Reshaping a nanobody against a freshwater metagenome protein

Our target is an unannotated protein from a freshwater metagenome, possibly just one domain of it.

Target sequence: MIKNGIATYPVLGVSIDMKYEGDGALISKSDKAILPGGPAALAGLKGGDIITKFEGRTINSAEELIVAIRAKSVGDKAVLTYIRNGVTSTATVTLQAGK

Starting nanobody, numbered sequentially like the target: EVQLLESGGGLVQPGGSLRLSCAASGRTFSAFDIGWFRQAPGKGREFVATILWSGGTTYYGDSVKGRFTISRDNSKNTAYLQMNSLRAEDTAVYYCAARFFDYGGPSDPEDYDYWGQGTQVTVSS

Co-folded model of the target and the binder:
Amino acid sequence: MIKNGIATYPVLGVSIDMKYEGDGALISKSDKAILPGGPAALAGLKGGDIITKFEGRTINSAEELIVAIRAKSVGDKAVLTYIRNGVTSTATVTLQAGK
Amino acid sequence: EVQLLESGGGLVQPGGSLRLSCAASGRTFSAFDIGWFRQAPGKGREFVATILWSGGTTYYGDSVKGRFTISRDNSKNTAYLQMNSLRAEDTAVYYCAARFFDYGGPSDPEDYDYWGQGTQVTVSS
């Protein structure tokens, strides 16, 4: 949806912990980490998850995740790989328009 | 890590104009939403304006809408706040702030990860 110059862009609906220095993109543990009703929420992602792949590409940093998301379009499905409590899992998200 | 430096503040008469700059170094500037907040003595930080990473979407606080314009030049890693029709109530320290895109609204200072040191704007007759 476009309103007063607002551009449509794909979002995952997460806050990333920008102080994390390990490999991957760490989802913040804050109460605001996961947008209710957003792509990450619907796919079951949670604060503290570390995203390590996006559409088969290795994610080593928050910046790499952002670039990977931006290469997609609103409505695209994407497969992520993430680590939670040392266990690697996958999730499929449907990217939404940023608001 | 991102470092932000504001400039362009100063003393100006009511009705005058100033242009603030926010120069960024470190990580890729084009990845960040850039916001401006201001703080008058004894008050909390007030939202002024945000420009999204895409450069096409802008947001303004109600008290500045129509008078202030935010813009960005990704080739210079700099965002700008053009302030016109300045009033005494615009007197404050102005801070630029940066975040990765996020689902939250632009006006909450807690959503911004990086902050500049601030530049003083004083509007006085």

Every structure and binding outcome here is a model's prediction, and none has been measured in an assay.

Candidate 1. We begin with G104A, at a CDR3 glycine that has no steady contact with the target. Following this swap, predicted binding is essentially unaltered. The alanine finds no partner either, so its methyl group seems to be tolerated but idle. The starting design remains our incumbent, the best so far.

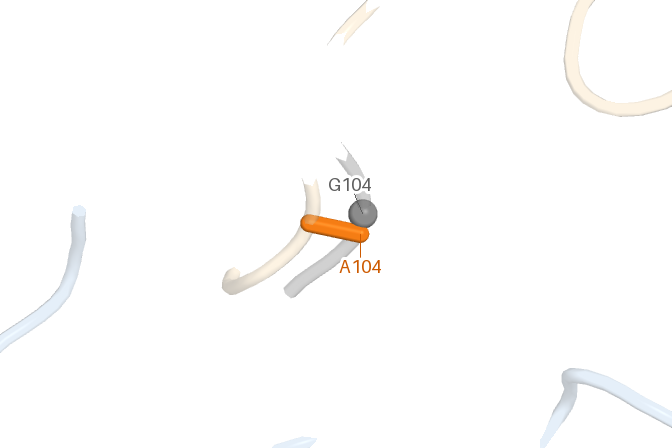
G104A has no target residue near enough to draw; in all close-ups the old side chain is gray, the new one orange and the target blue. The close-ups each come from a single predicted structure, whose polar contacts are dashed; only those that persist from model to model count as bonds in the text.

Candidate 2. D102G/D113S replaces two CDR3 aspartates, which graze the target's V14 and M18, respectively. The model's output is impaired binding. It cannot place the nanobody confidently, so we have no new contacts to read. Either aspartate may matter more than its light touch suggests, and we keep both.

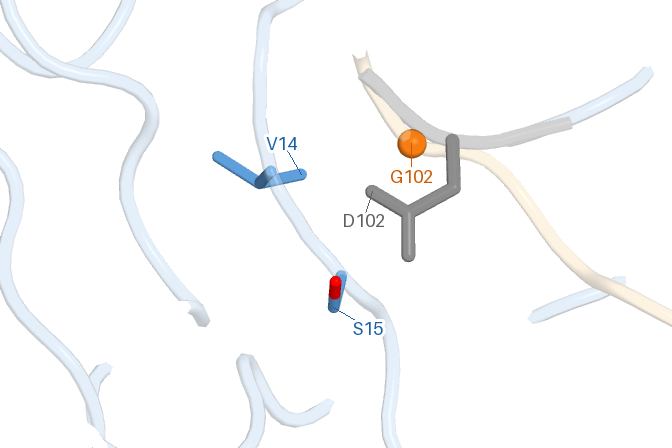
D102G is shown with the target's V14 and S15.

Candidate 3. G56R/F100L changes a CDR2 glycine that brushes target I6 and a CDR3 phenylalanine that rests on target M18, E63 and I66. Swapping these in is predicted to leave an about equally good binder. The pose shifts: L100 keeps the same three partners, R56 has no steady one, and the binder's D102 now meets target I66. Leucine can apparently stand in for the ring, but the incumbent stays.

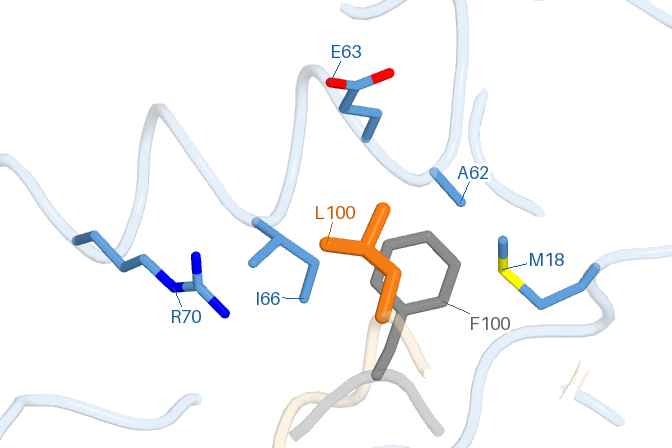
F100L is shown with the target's M18, A62, E63, I66 and R70.

Candidate 4. D102Y alters just the aspartate that grazes target V14. Relative to the incumbent, it is likely detrimental to binding. No reliable pose emerges. Both designs lacking D102 have now fared worse, which suggests that its small size or carboxylate suits this spot. We retain it.

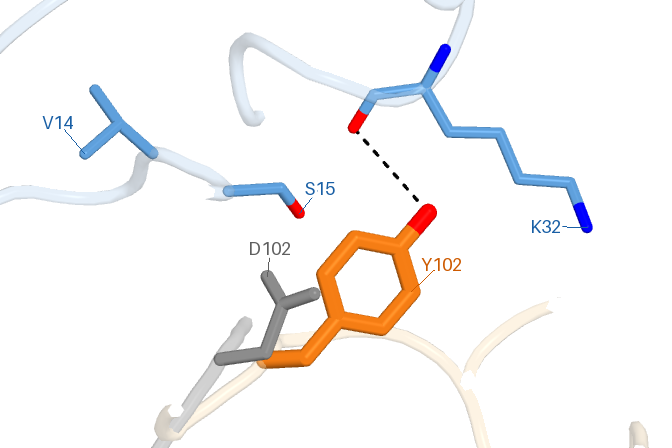
D102Y is shown with the target's V14, S15 and K32.

Candidate 5. Next comes S30N/S54T. The binder's S30, in CDR1, hydrogen-bonds through its backbone to target R70, while S54, in CDR2, has no lasting contact. Given these swaps, the model expects much the same binding. N30 only skims R70 and T54 engages nothing, so that hydrogen bond may count for little. Neither swap is kept.

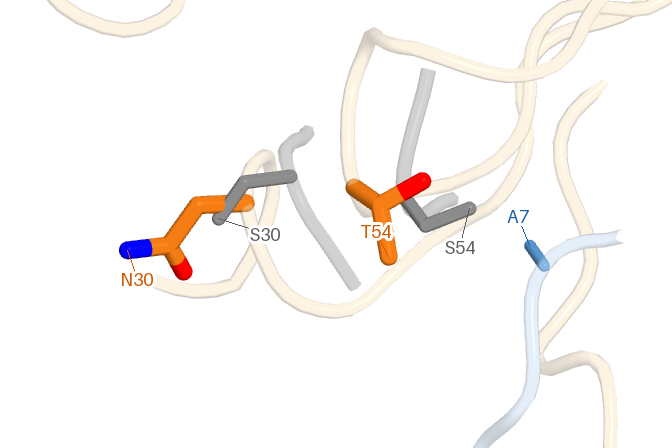
S30N/S54T is shown with the target's A7.

Candidate 6. A31L/S107G changes a CDR1 alanine whose backbone bonds to target R70, and a CDR3 serine with no steady partner. Predicted binding is better than the incumbent's. L31 lies against E63 on the target's helix, G107 stays out of contact, and the binder's R27 gains a hydrogen bond to the backbone of target M18. The longer leucine may seat CDR1 better, though the glycine could also help by loosening CDR3. Both carry forward.

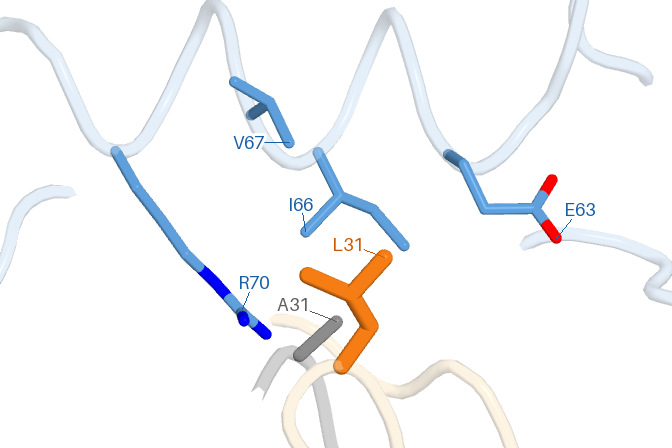
A31L is shown with the target's E63, I66, V67 and R70.

Candidate 7. S54I replaces a serine that now lightly touches target Y9. Following the swap, computed binding is reduced. The pose is uncertain, so contacts offer no explanation. Threonine was tolerated here in an earlier pair, so perhaps the position prefers something small and polar. Serine stays.

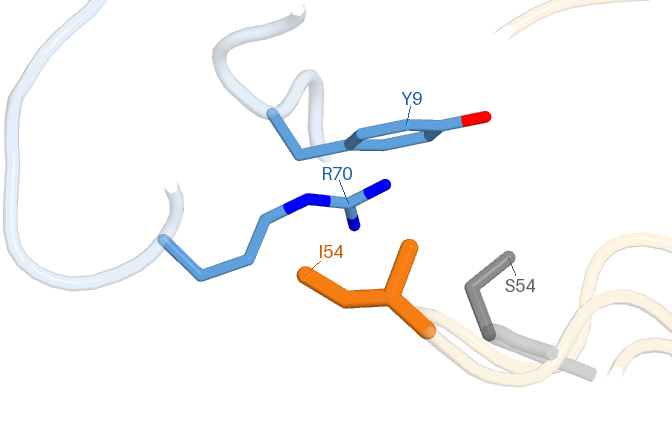
S54I is shown with the target's Y9 and R70.

Candidate 8. Now consider F100R. In the incumbent, F100 nestles among target I16, M18, A62, E63 and I66, and pairs backbone to backbone with I16. The model reports severely impaired binding, with no trustworthy pose. This patch is mostly hydrophobic, and burying a charge there probably costs more than nearby E63 could repay. We discard the swap.

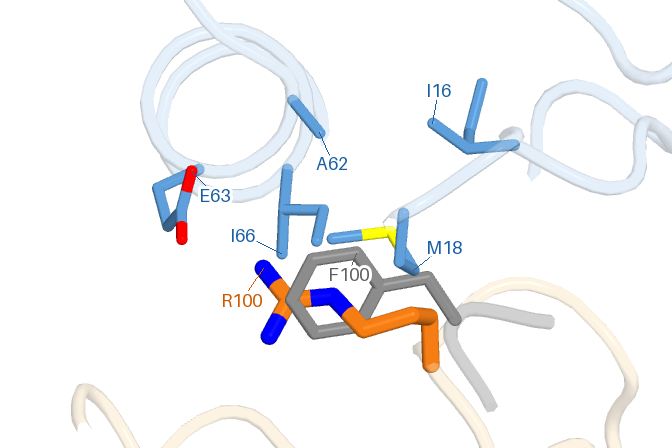
F100R is shown with the target's I16, M18, A62, E63 and I66.

Candidate 9. D113Y replaces an aspartate that sits near the like charge of target D17. It also contacts target M18 and hydrogen-bonds to that residue's backbone, while its own backbone bonds to target K19. Swapping in tyrosine should leave a weaker binder. The ring lies against D17, M18 and K19 and the K19 bond survives, but M18's backbone loses its bonds to both position 113 and the binder's R27. Those bonds seem worth more than relief from the repulsion, and D113 stays.

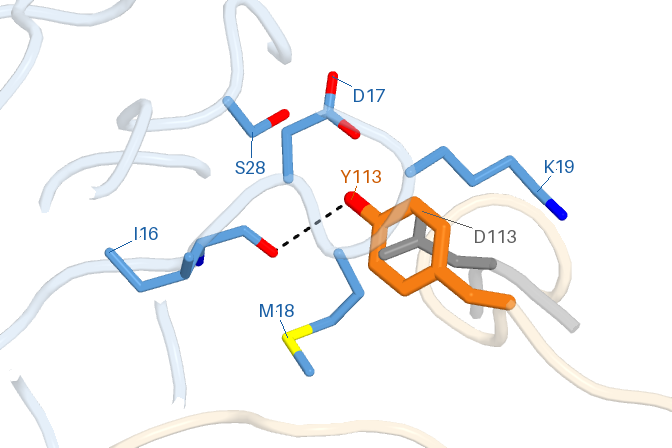
D113Y is shown with the target's I16, D17, M18, K19 and S28.

Candidate 10. In L31A/Y103K, the leucine being replaced leans on target E63. The CDR3 tyrosine covers target G13, V14 and L35 and bonds to the backbone of K32. The pair is likely very detrimental to binding. The model finds no convincing pose. Lysine may be unwelcome near target K32, but we have also shortened residue 31 and cannot separate the effects. Neither swap survives.

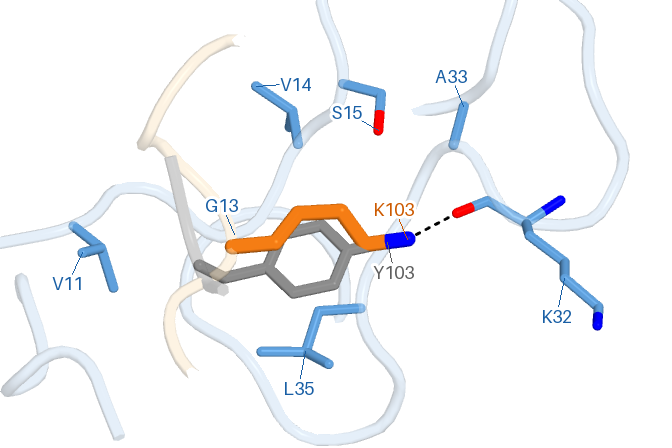
Y103K is shown with the target's V11, G13, V14, S15, K32, A33 and L35.

Candidate 11. F100K returns to the phenylalanine lodged between the target's I16 and M18 and its helix. Given lysine, the model expects greatly diminished binding. Again there is no dependable pose. With leucine tolerated and both cations costly, the site appears to need hydrophobic character more than an aromatic ring. The incumbent holds.

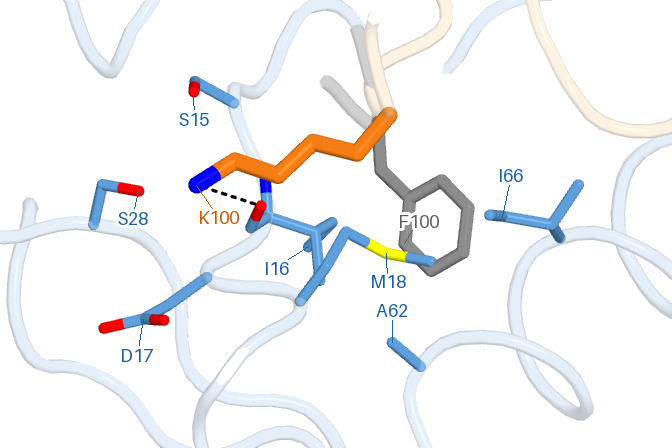
F100K is shown with the target's S15, I16, D17, M18, S28, A62 and I66.

Candidate 12. D111L changes a CDR3 aspartate that began in a salt bridge with target K32, but in the incumbent only grazes that lysine and target S30. Predicted binding after the swap is far better than the incumbent's. L111 settles against K32. Lysine has a long hydrocarbon stem, and covering it plausibly pays better than holding a poorly paired charge nearby. This is our new incumbent.

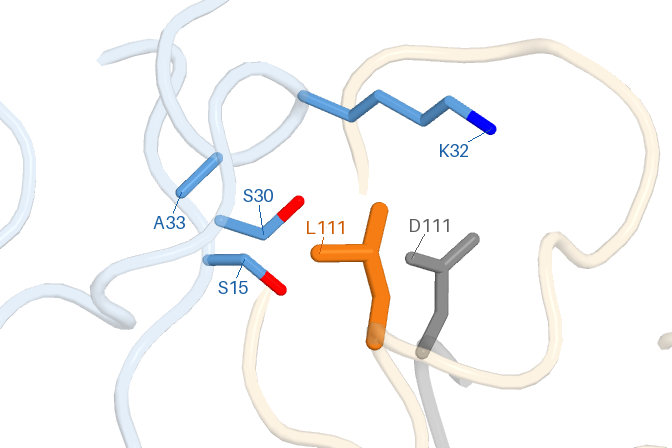
D111L is shown with the target's S15, S30, K32 and A33.

Candidate 13. F101L/D113A alters a CDR3 ring that rests on target V14 and S15, along with the aspartate bonded to target M18 and K19. Following these swaps, modelled binding is sharply reduced. L101 reaches only S15, A113 touches M18 without either hydrogen bond, and L111 comes off target K32. The binder's R27 and L52 gain contact with target E63 and Y9, apparently too little to compensate. Either swap could be responsible, and both are dropped.

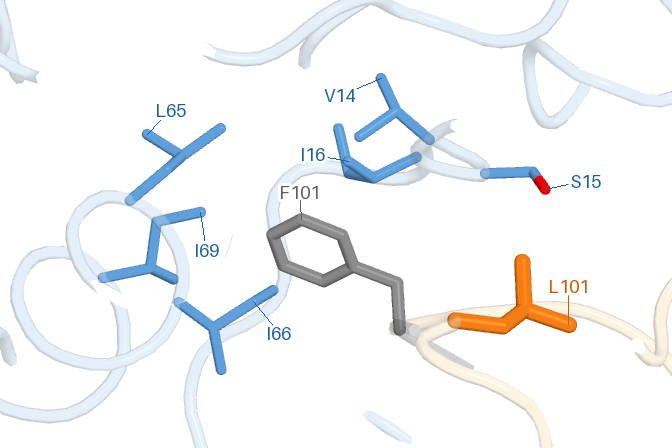
F101L is shown with the target's V14, S15, I16, L65, I66 and I69.

Candidate 14. Y103D replaces a tyrosine whose only steady partner in this incumbent is target L35. The model's output is roughly unaltered binding. D103 touches target V11 and L35 and hydrogen-bonds to the backbone of K99. The new bond may simply offset the loss of the ring. We keep the incumbent.

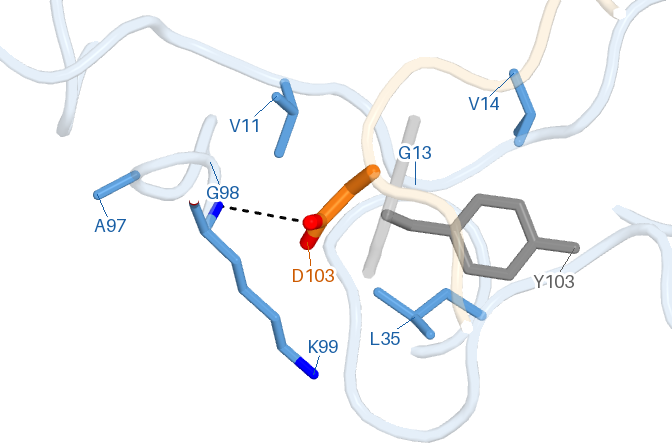
Y103D is shown with the target's V11, G13, V14, L35, A97, G98 and K99.

Candidate 15. We revisit G56R/F100L, now with L31, G107 and L111 in place. G56 has no steady contact, and F100 sits on target I16, M18, A62, E63 and I66. Swapping in the pair is predicted to make a stronger binder. L100 keeps all those partners except E63 and pairs with the backbone of I16. R56 grazes target M1 and A7, and the binder's R27 gains contact with target M18. The smaller leucine may let the backbones approach, although we cannot credit either swap alone. A pair that was neutral earlier joins the incumbent.

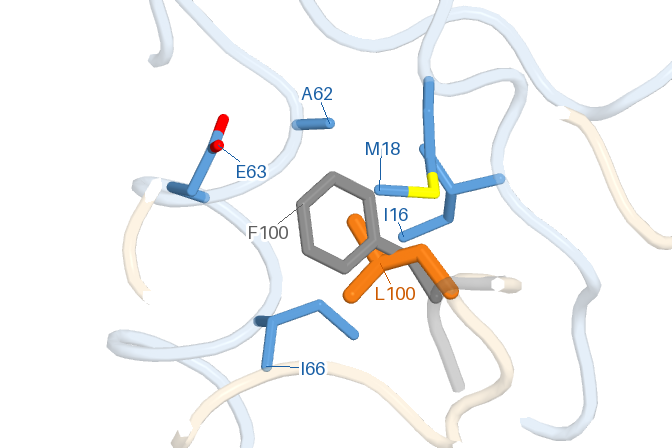
F100L is shown with the target's I16, M18, A62, E63 and I66.

Candidate 16. We also return to Y103D. Here the tyrosine covers target V11, G13, V14 and L35 and bonds to the backbone of K32. Relative to the incumbent, the swap is likely beneficial. D103 contacts target V11, L35, G98 and K99, forming hydrogen bonds and a salt bridge with K99. The binder's F101 spreads onto target G13 and L35, and R56 bonds to the backbone of target A7. In exchange, L31 loses target V67 and R70, and E110 loses target K32. The salt bridge, absent last time, and the room freed for F101 may explain the difference. We adopt the swap.

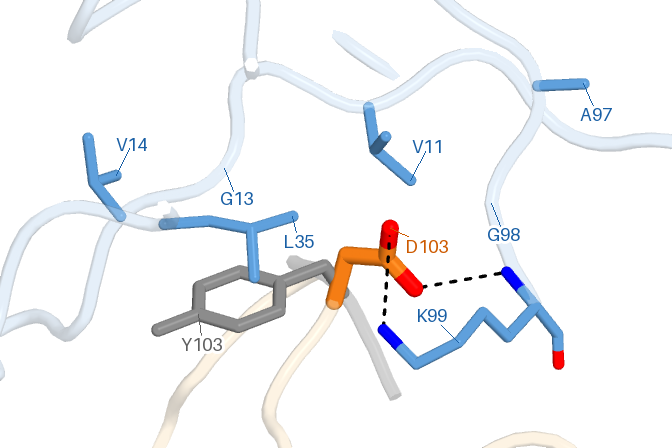
Y103D is shown with the target's V11, G13, V14, L35, A97, G98 and K99.

Candidate 17. F101L, on its own, replaces the ring now spanning target G13, V14, S15 and L35. Given this swap, the model expects much weaker binding. L101 retains only S15. The binder's D103 loses target V11, G98 and one bond to K99, though it picks up G13, and L31 regains target V67. Leucine seems too small to cover this surface and support its neighbor, so F101 stays.

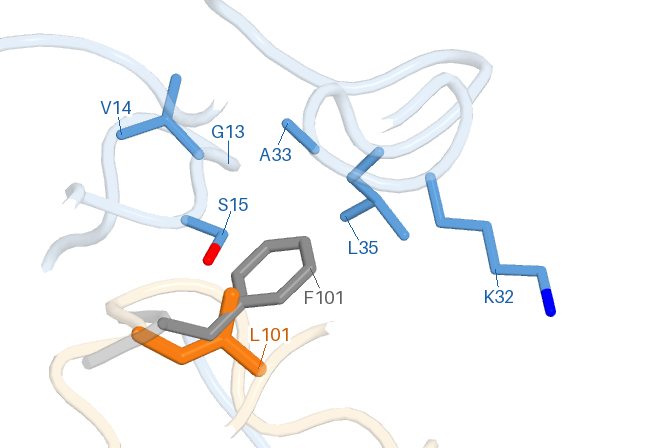
F101L is shown with the target's G13, V14, S15, K32, A33 and L35.

The best design overall is candidate 16, carrying A31L/G56R/F100L/Y103D/S107G/D111L. It has a confidently modelled interface and is predicted to bind far better than the start.

Its sequence: EVQLLESGGGLVQPGGSLRLSCAASGRTFSLFDIGWFRQAPGKGREFVATILWSGRTTYYGDSVKGRFTISRDNSKNTAYLQMNSLRAEDTAVYYCAARLFDDGGPGDPELYDYWGQGTQVTVSS

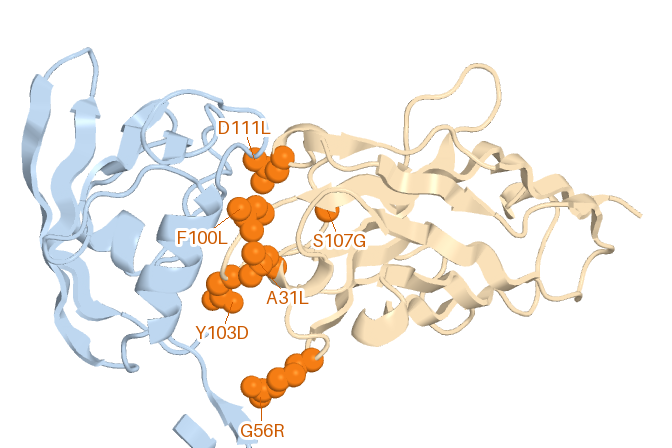
The whole final complex shows the target in pale blue and the binder in pale orange, with side chains that differ from the start as orange spheres.

So what does this target want? The predictions favor a CDR3 with three hydrophobic anchors: leucine or phenylalanine at 100 against target I16, M18 and I66, phenylalanine at 101 across target G13 to S15 and L35, and leucine at 111 on target K32 and A33.

Around these, they favor well-placed aspartates. D102 bonds to the target's backbone from L12 to V14, D113 bonds to M18 and K19, and D103 pairs with K99, a benefit seen only with R56 and L100 present. The untested D108 forms a salt bridge with target K32. Outside CDR3, R27 and L31 meet target E63, R56 reaches target A7, and W53 rests on target Y9 and R70, though none was tested alone.

The predictions argue against a positive charge at 100, a smaller side chain at 101, isoleucine at 54, and giving up the aspartate at 102 or 113. They also suggest that a neutral swap deserves another look once the rest of the interface has changed.